Q: What is the target, and where does the binder sit on it? These are the sequences.

Target: MKPPTIPLEKITALNTVHRITIPPEYQDENGHMNIRWYMSIFDDAGYPVAESLGLTPDYHRQHTTGGFDLEHHVHYLNEVLIGDTVSVYLRLVGRSAKRIHYMMFMVNETRGTLAALFECVNSFADLKIRRTAAYPDEISQKIDVLLAQHNTLDWAAPVCGVMSA

Starting minibinder, 85 residues: GIVITHDVTIIVAPGTPDPLAEALRALAASRGLEDVVRSPDNRTATGPMRARRGRRRYDGDFRLEVDPENDTFVNVRATLRERRR

Modelled complex:
């Protein structure tokens, strides 16, 4: 199932949460970026987002909490070659008391294409009792501010339709 | 080596008296900040920074800016360069 086409200018109006020029060690035998590095880049992009919401490694260590990815959905749409510059943009879709639903968009700046879509549901957890837990108020407040901002966008997030927070 | 740019927004509680200071505190919780320079109008801050991700170490710089239209948003731009071994 192909996701709907979204004009790149709508995606790039979001903040660039991660931007990298693809180094030679990322290549497969054909000069393409090996598929494993798409996920690595999305994972690296999650760090500055978590930091902006207060969910840093230090926060989790201090409060004995964690965040766990429950479900991913990925579309690989266009090639990325060694030396291309890609940027990742994030859009929140929704949240519940314990979970956040978001998408990331990998744009190939060098070729002017949307390279990949990443959709994720992540859960908060209290590691003292080893159970999922609601976000503390200070975190949920920050999530809600960003979600409210993203809810003003005039385009629908191209979700797979079978994931929710 | 590898160069990374991050452009994210730190969200502070509404009514925070000094949004820039709160954002600096939040950023410093996970990054090494040095020689922070705040603008005279207290709406921007810049300086060198250090970061670590796994075994990789980064040196770079940051700029914070209180959003011109919404004081609950403090925009961050960071450029990080992988430290060579």
């Amino acid at each position: 199932m192909k996701p709907p086409t979204i004009p790149l200018e709508k995606i790039t109006a979001l903040n660039t949460v991660h931007r990298i020029t693809i180094p030679p060690e990322y290549q497969d035998e054909n000069g393409h970026m090996n598929i494993r590095w798409y996920m690595s880049i999305f994972d690296d992009a999650g760090y500055p987002v978590a930091e902006s919401l207060g969910l840093t490694p230090d926060y989790h260590r201090q409060h004995t909490t964690g965040g766990f990815d429950l479900e991913h959905h990925v579309h690989y749409l266009n090639e990325v070659l060694i030396g291309d510059t890609v940027s990742v943009y994030l859009r929140l879709v929704g949240r519940s008391a314990k979970r956040i639903h978001y998408m990331m968009f990998m744009v190939n700046e060098t070729r002017g294409t949307l390279a990949a879509l990443f959709e994720c549901v992540n859960s908060f957890a209290d590691l003292k009792i080893r159970r999922t837990a609601a976000y503390p108020d200070e975190i949920s407040q920050k999530i809600d501010v960003l979600l409210a901002q993203h809810n003003t966008l005039d385009w629908a997030a191209p979700v797979c339709g079978v994931m929710s927070a | 080596g590898i160069v990374i740019t991050h452009d994210v927004t730190i969200i502070v509680a509404p009514g925070t008296p000094d949004p820039l200071a709160e954002a600096l505190r939040a950023l410093a919780a996970s990054r090494g900040l040095e020689d922070v320079v705040r603008s005279p109008d207290n709406r921007t801050a810049t300086g060198p920074m250090r970061a670590r991700r796994g075994r990789r170490r980064y040196d770079g710089d940051f700029r914070l800016e209180v959003d011109p239209e919404n004081d609950t948003f403090v925009n961050v731009r960071a450029t990080l360069r992988e430290r060579r071994r």

A: The target is a bacterial thioesterase family protein. The site includes its strand from Thr16 to Thr21, a largely helical stretch from Asp44 to Tyr59, and a helix bearing Lys142, Val145, Leu146 and Gln149. Every structure and binding effect described here is computed, not measured.

Q: The first step is S30F. What happens?

A: Ser30, in the binder's helix, hydrogen-bonds to target Glu51 and rests against it and Thr56. The mutation is predicted to destabilize the complex severely. No reliable binding arrangement emerges, perhaps because the ring crowds a polar spot and cannot replace the hydroxyl.

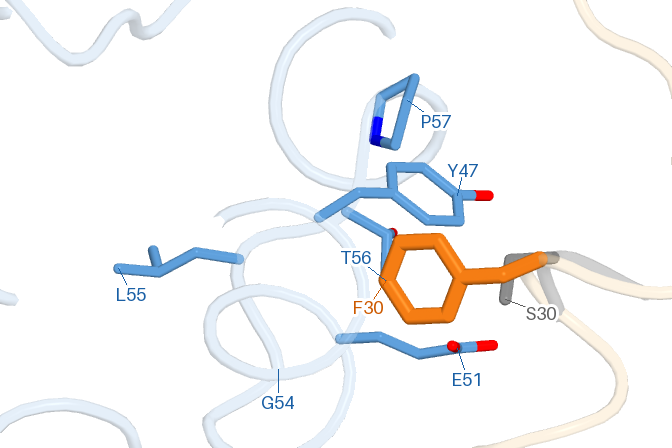
S30F overlaid on the earlier pose near target Glu51 and Thr56, with the old side chain gray, the new one orange and target residues blue. Only one of the repeated predictions is pictured each time, with dashes for its possible hydrogen bonds; some don't hold up in repeat predictions, and the text doesn't count them.

Q: What about T9I, in the binder's first strand?

A: Thr9 hydrogen-bonds to target Asn15. The variant scores above the start and becomes the parent sequence, the base for the next mutation. Ile9 lies against Asn15, and the backbones of binder Ile9 and Ile11 gain hydrogen bonds to target Ser52. Isoleucine favors strands and may seat this one better, although contacts shift elsewhere too.

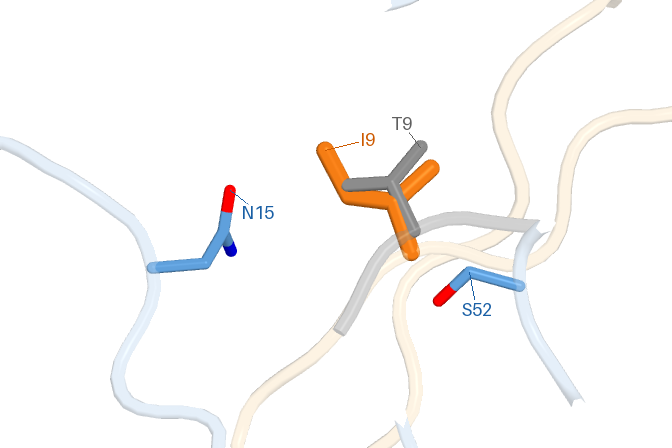
T9I with target Asn15 and Ser52.

Q: And D7G, in the same strand?

A: Asp7 pairs backbone to backbone with target Thr16. Glycine scores far below the parent sequence, and the binder cannot be placed with confidence. Its flexibility probably loosens the strand pairing.

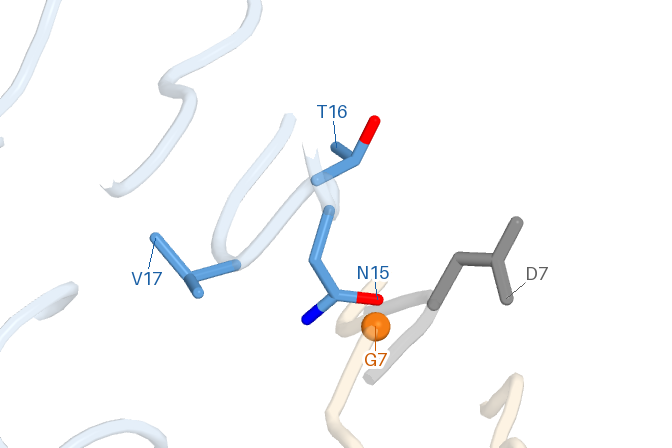
D7G beside target Asn15, Thr16 and Val17.

Q: How does R31F fare?

A: Arg31, in a binder loop, forms a salt bridge with target Glu51. This mutation is predicted to destabilize the complex greatly, leaving the binding geometry uncertain. A likely cause is that phenylalanine offers the carboxylate no positive charge.

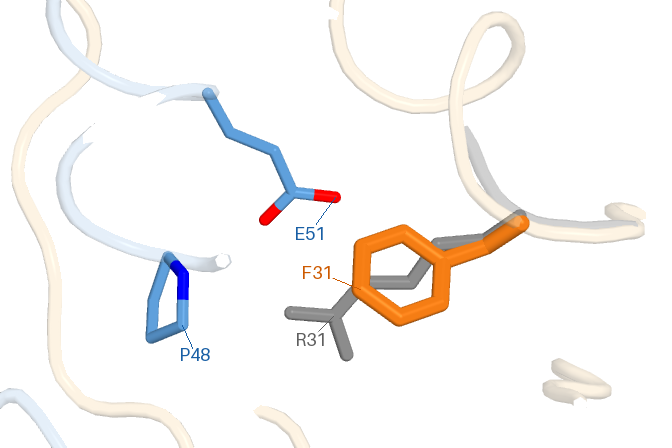
R31F superimposed on the earlier pose, with target Pro48 and Glu51.

Q: What does I4E do?

A: Ile4, in the first strand, nestles against target His18 and Ile20. The variant scores far below the parent sequence and has no dependable placement. Burying a charge against nonpolar Ile20 is probably costly.

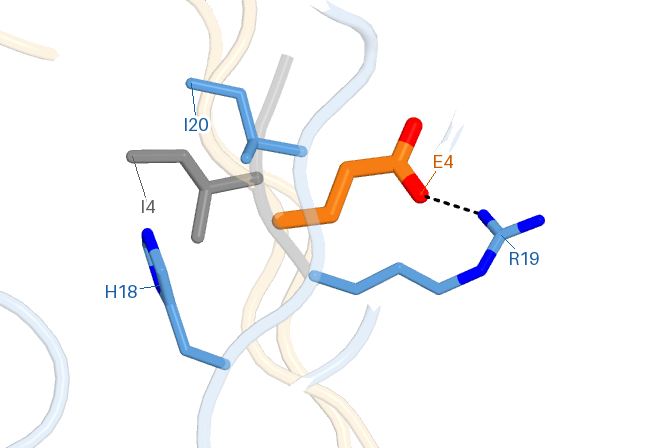
I4E near target His18, Arg19 and Ile20.

Q: And V8Y, further along that strand?

A: Val8 touches target Val17 and Pro48. Tyrosine is predicted to stabilize the complex and joins the parent sequence. It contacts target Asn15, Pro48 and Glu51 and hydrogen-bonds to Glu51. The broad ring and its polar tip seem to outweigh the loss of a hydrogen bond between binder His6 and target His18.

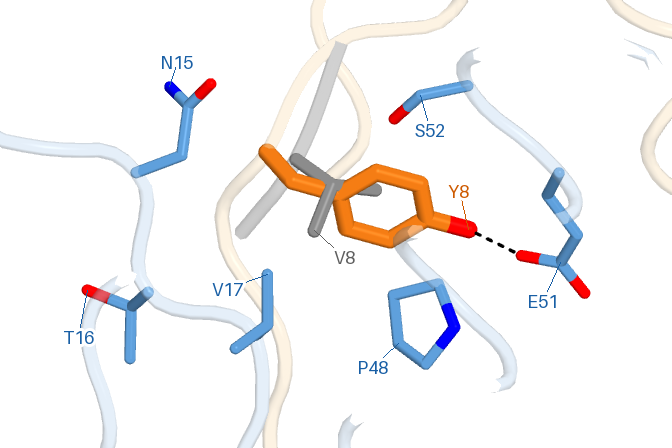
V8Y among target Asn15, Val17, Pro48 and Glu51.

Q: What happens with I11Y?

A: Ile11 sits against target Lys142, Val145 and Leu146, with its backbone bonded to that of Ser52. The variant scores far below the parent sequence. Tyr11 reaches target Gln149 with a hydrogen bond but loses the Ser52 backbone bond and the Lys142 contact, suggesting that the ring displaces this end of the strand.

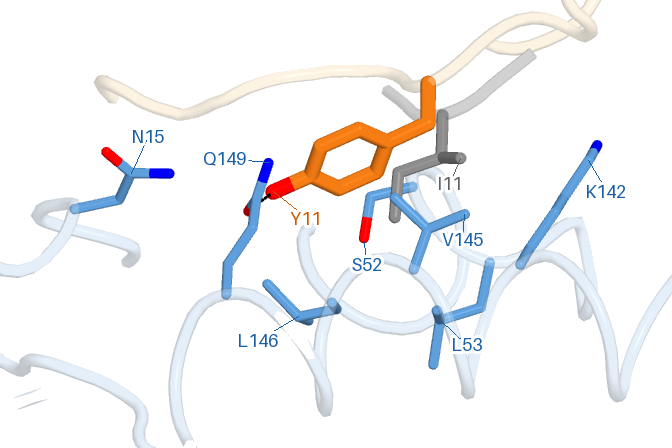
I11Y with target Ser52, Lys142, Val145, Leu146 and Gln149.

Q: And I11T?

A: It replaces the same isoleucine against the target helix and is predicted to destabilize the complex. Thr11 keeps the backbone bond and adds another hydrogen bond to target Ser52, but no longer reaches Leu146. The extra bond apparently does not repay the lost nonpolar packing.

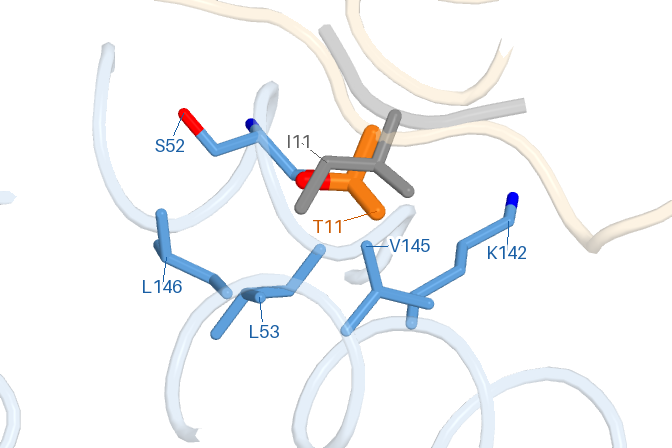
I11T beside target Ser52, Lys142, Val145 and Leu146.

Q: What about I11D?

A: This puts a charge where Ile11 meets target Val145 and Leu146. It scores far below the parent sequence, with no trustworthy model of the complex. Taken together, the substitutions suggest that this position needs a nonpolar side chain of moderate size.

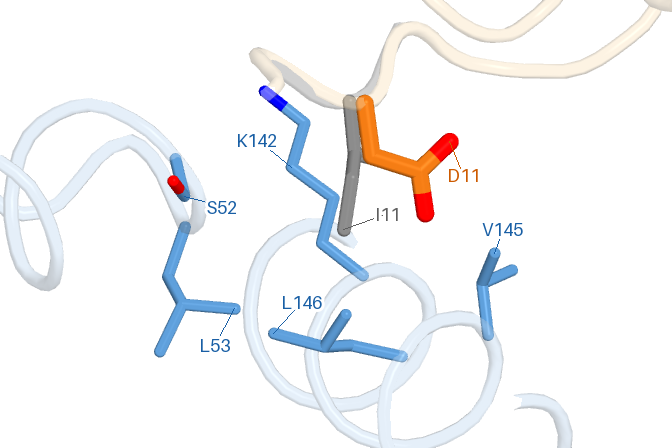
I11D overlaid on the earlier pose, near target Lys142, Val145 and Leu146.

Q: How does Y8L compare?

A: Tyr8 touches target Asn15 and Pro48 and hydrogen-bonds to Glu51. Leucine is predicted to destabilize the complex strongly. It retains only Pro48, probably because it lacks tyrosine's reach and hydroxyl. Binder His6 regains its bond to target His18, which does not make up the difference.

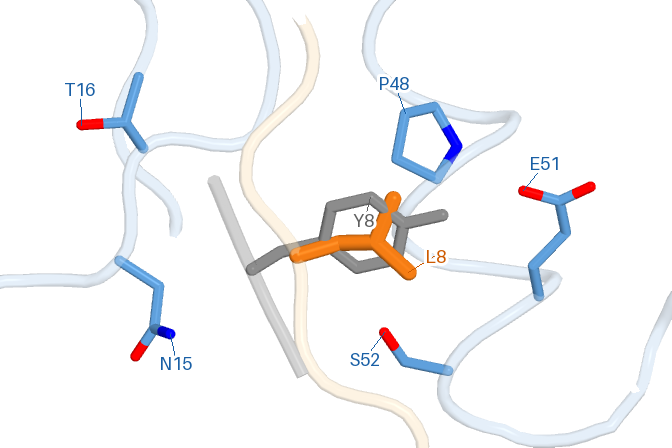
Y8L with target Asn15, Pro48 and Glu51.

Q: What comes of T5W?

A: Thr5, in the first strand, pairs through its backbone with target Arg19. This step scores far below the parent sequence. Trp5 preserves the pairing and adds packing against target Thr16 and Arg19, so the contacts do not explain the drop.

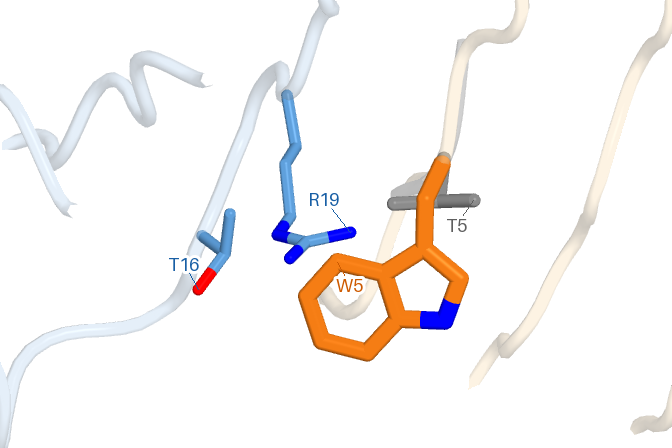
T5W next to target Thr16 and Arg19.

Q: And F73Y, in the binder's fourth strand?

A: Phe73 leans on target Val145 and Gln149. The variant scores about level with the parent sequence, which keeps phenylalanine. Tyrosine touches the same residues, so the shared ring presumably does the work.

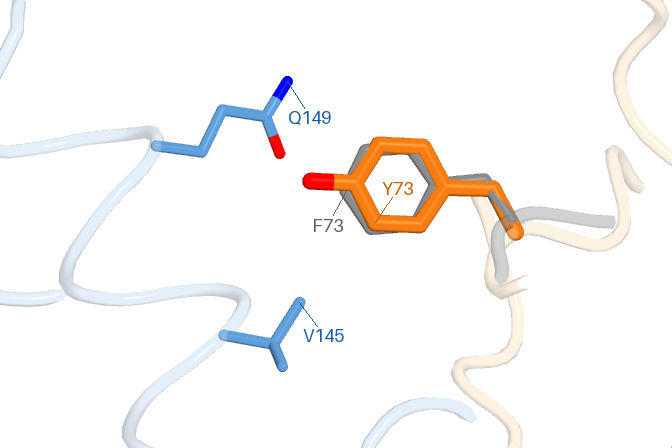
F73Y with target Val145 and Gln149.

Q: What about R53K, in the second strand?

A: In the current parent sequence, Arg53 lies against target Tyr47. Predicted stability is essentially unchanged, and arginine stays. Lys53 only grazes target Asp44 and Tyr47, suggesting that close packing here matters little.

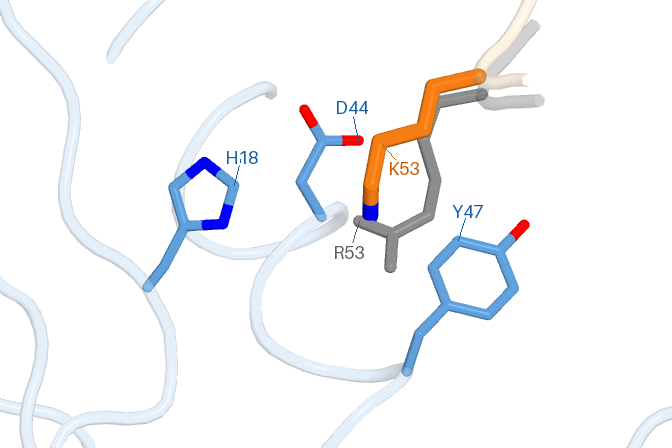
R53K near target His18, Asp44 and Tyr47.

Q: What does A26T do in the binder's helix?

A: Ala26 makes only glancing contact with target Glu51 and Thr56. Threonine scores above the parent sequence and is carried forward. Its own contacts remain marginal and offer no clear explanation. The effect may be indirect: binder Ser30 regains contact with target Thr56, and binder Glu82 no longer lies close to the like-charged target Glu25.

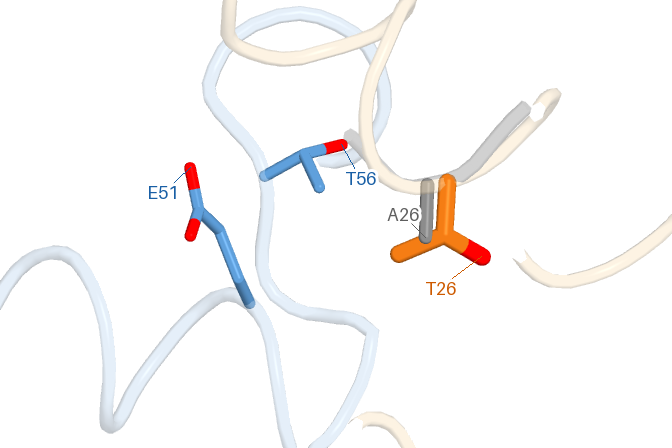
A26T beside target Glu51 and Thr56.

Q: And D7A?

A: Asp7 still has its backbone bond to target Thr16. Alanine scores below the parent sequence. It loses that bond and merely brushes target Asn15 and Thr16. As with glycine, the strand may sit less well, though why aspartate holds it better is unclear.

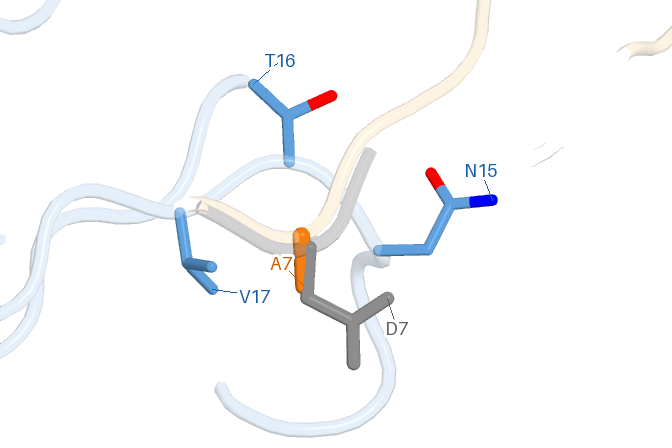
D7A with target Asn15, Thr16 and Val17.

Q: How does A29E fare?

A: Ala29, in the binder's helix, touches target Thr56 and Asp58. The mutation is predicted to stabilize the complex and enters the parent sequence. Glu29 keeps both contacts, adding a hydrogen bond to Thr56 and a backbone bond to Asp58. These plausibly anchor the helix despite the nearby negative charge.

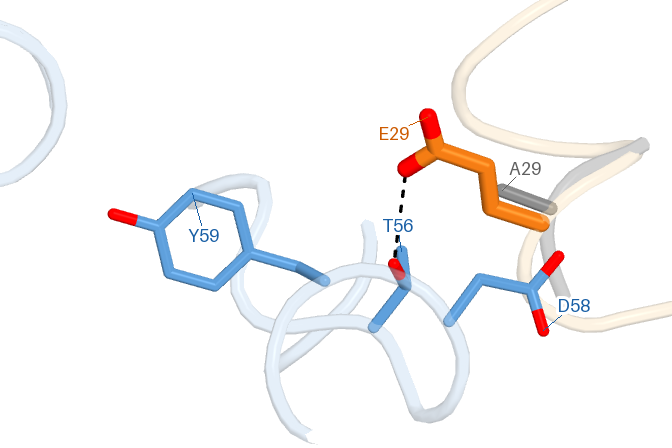
A29E near target Thr56, Asp58 and Tyr59.

Q: What does Y8L do in this parent sequence?

A: Tyr8 still contacts target Asn15, Pro48 and Glu51, with its hydrogen bond intact. The variant scores below the parent sequence. Leu8 touches target Pro48 and Ser52, and losing the Asn15 and Glu51 interactions is again the likely cost.

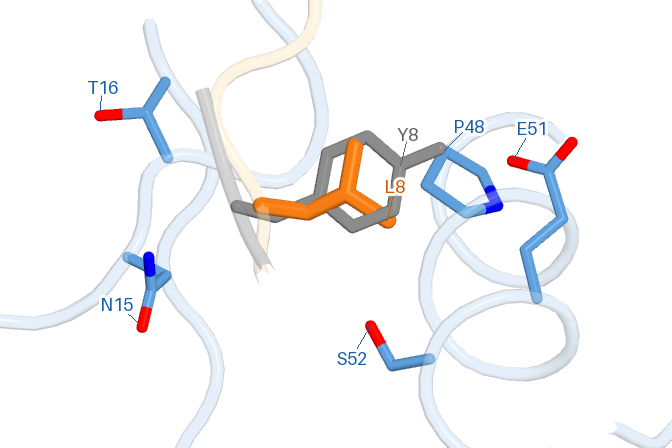
Y8L among target Asn15, Pro48, Glu51 and Ser52.

Q: And L27H?

A: Leu27, in the binder's helix, scarcely reaches target Glu51. Histidine is predicted to destabilize the complex greatly. It lies against Glu51, and the backbone of binder Ala28 gains a bond there, but binder Glu29 loses its hydrogen bonds to target Thr56 and Asp58. The helix may shift away from that anchor.

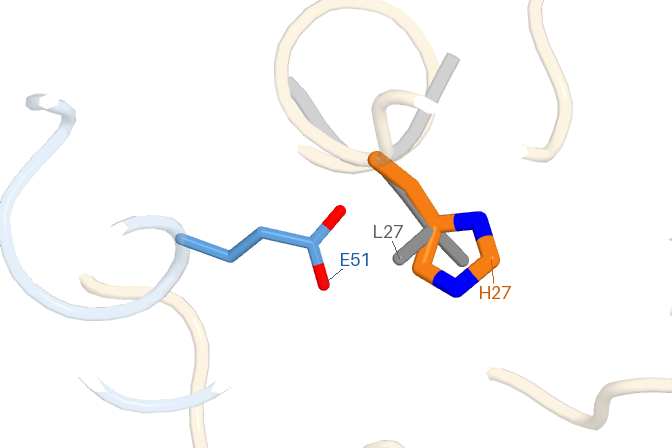
L27H beside target Glu51.

Q: Which design ranks highest overall?

A: The one carrying V8Y/T9I/A26T/A29E, which scores far above the start and has a confidently predicted interface.

Its sequence: GIVITHDYIIIVAPGTPDPLAEALRTLAESRGLEDVVRSPDNRTATGPMRARRGRRRYDGDFRLEVDPENDTFVNVRATLRERRR

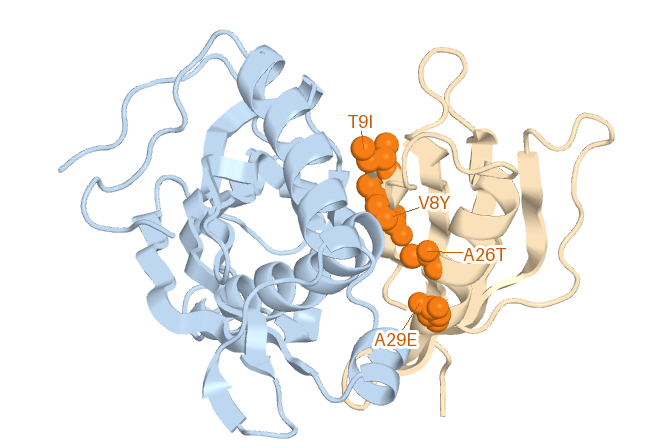
The whole final complex, with the target pale blue, the binder pale orange and the side chains of V8Y/T9I/A26T/A29E as orange spheres.

Q: So what does this target want from a binder?

A: The predictions favor a strand whose backbone bonds to target Thr16, Arg19 and Ser52. Along it, they favor nonpolar Ile4 against target His18 and Ile20, tyrosine at position 8 to span target Pro48 and Glu51, isoleucine at 9, and medium-sized, nonpolar Ile11 against target Val145 and Leu146.

In and just after the binder's helix, they favor polar residues: threonine at 26, Glu29 bonding to target Thr56 and Asp58, and small Ser30 and positive Arg31 engaging target Glu51. Binder positions 53 and 73 tolerate the conservative swaps tried.

They disfavor negative charge at binder positions 4 and 11, bulky rings at 5, 11, 30 and 31, glycine or alanine at 7, leucine at 8, threonine at 11 and histidine at 27. A new contact is no guarantee of better predicted binding, especially when it costs an existing backbone hydrogen bond.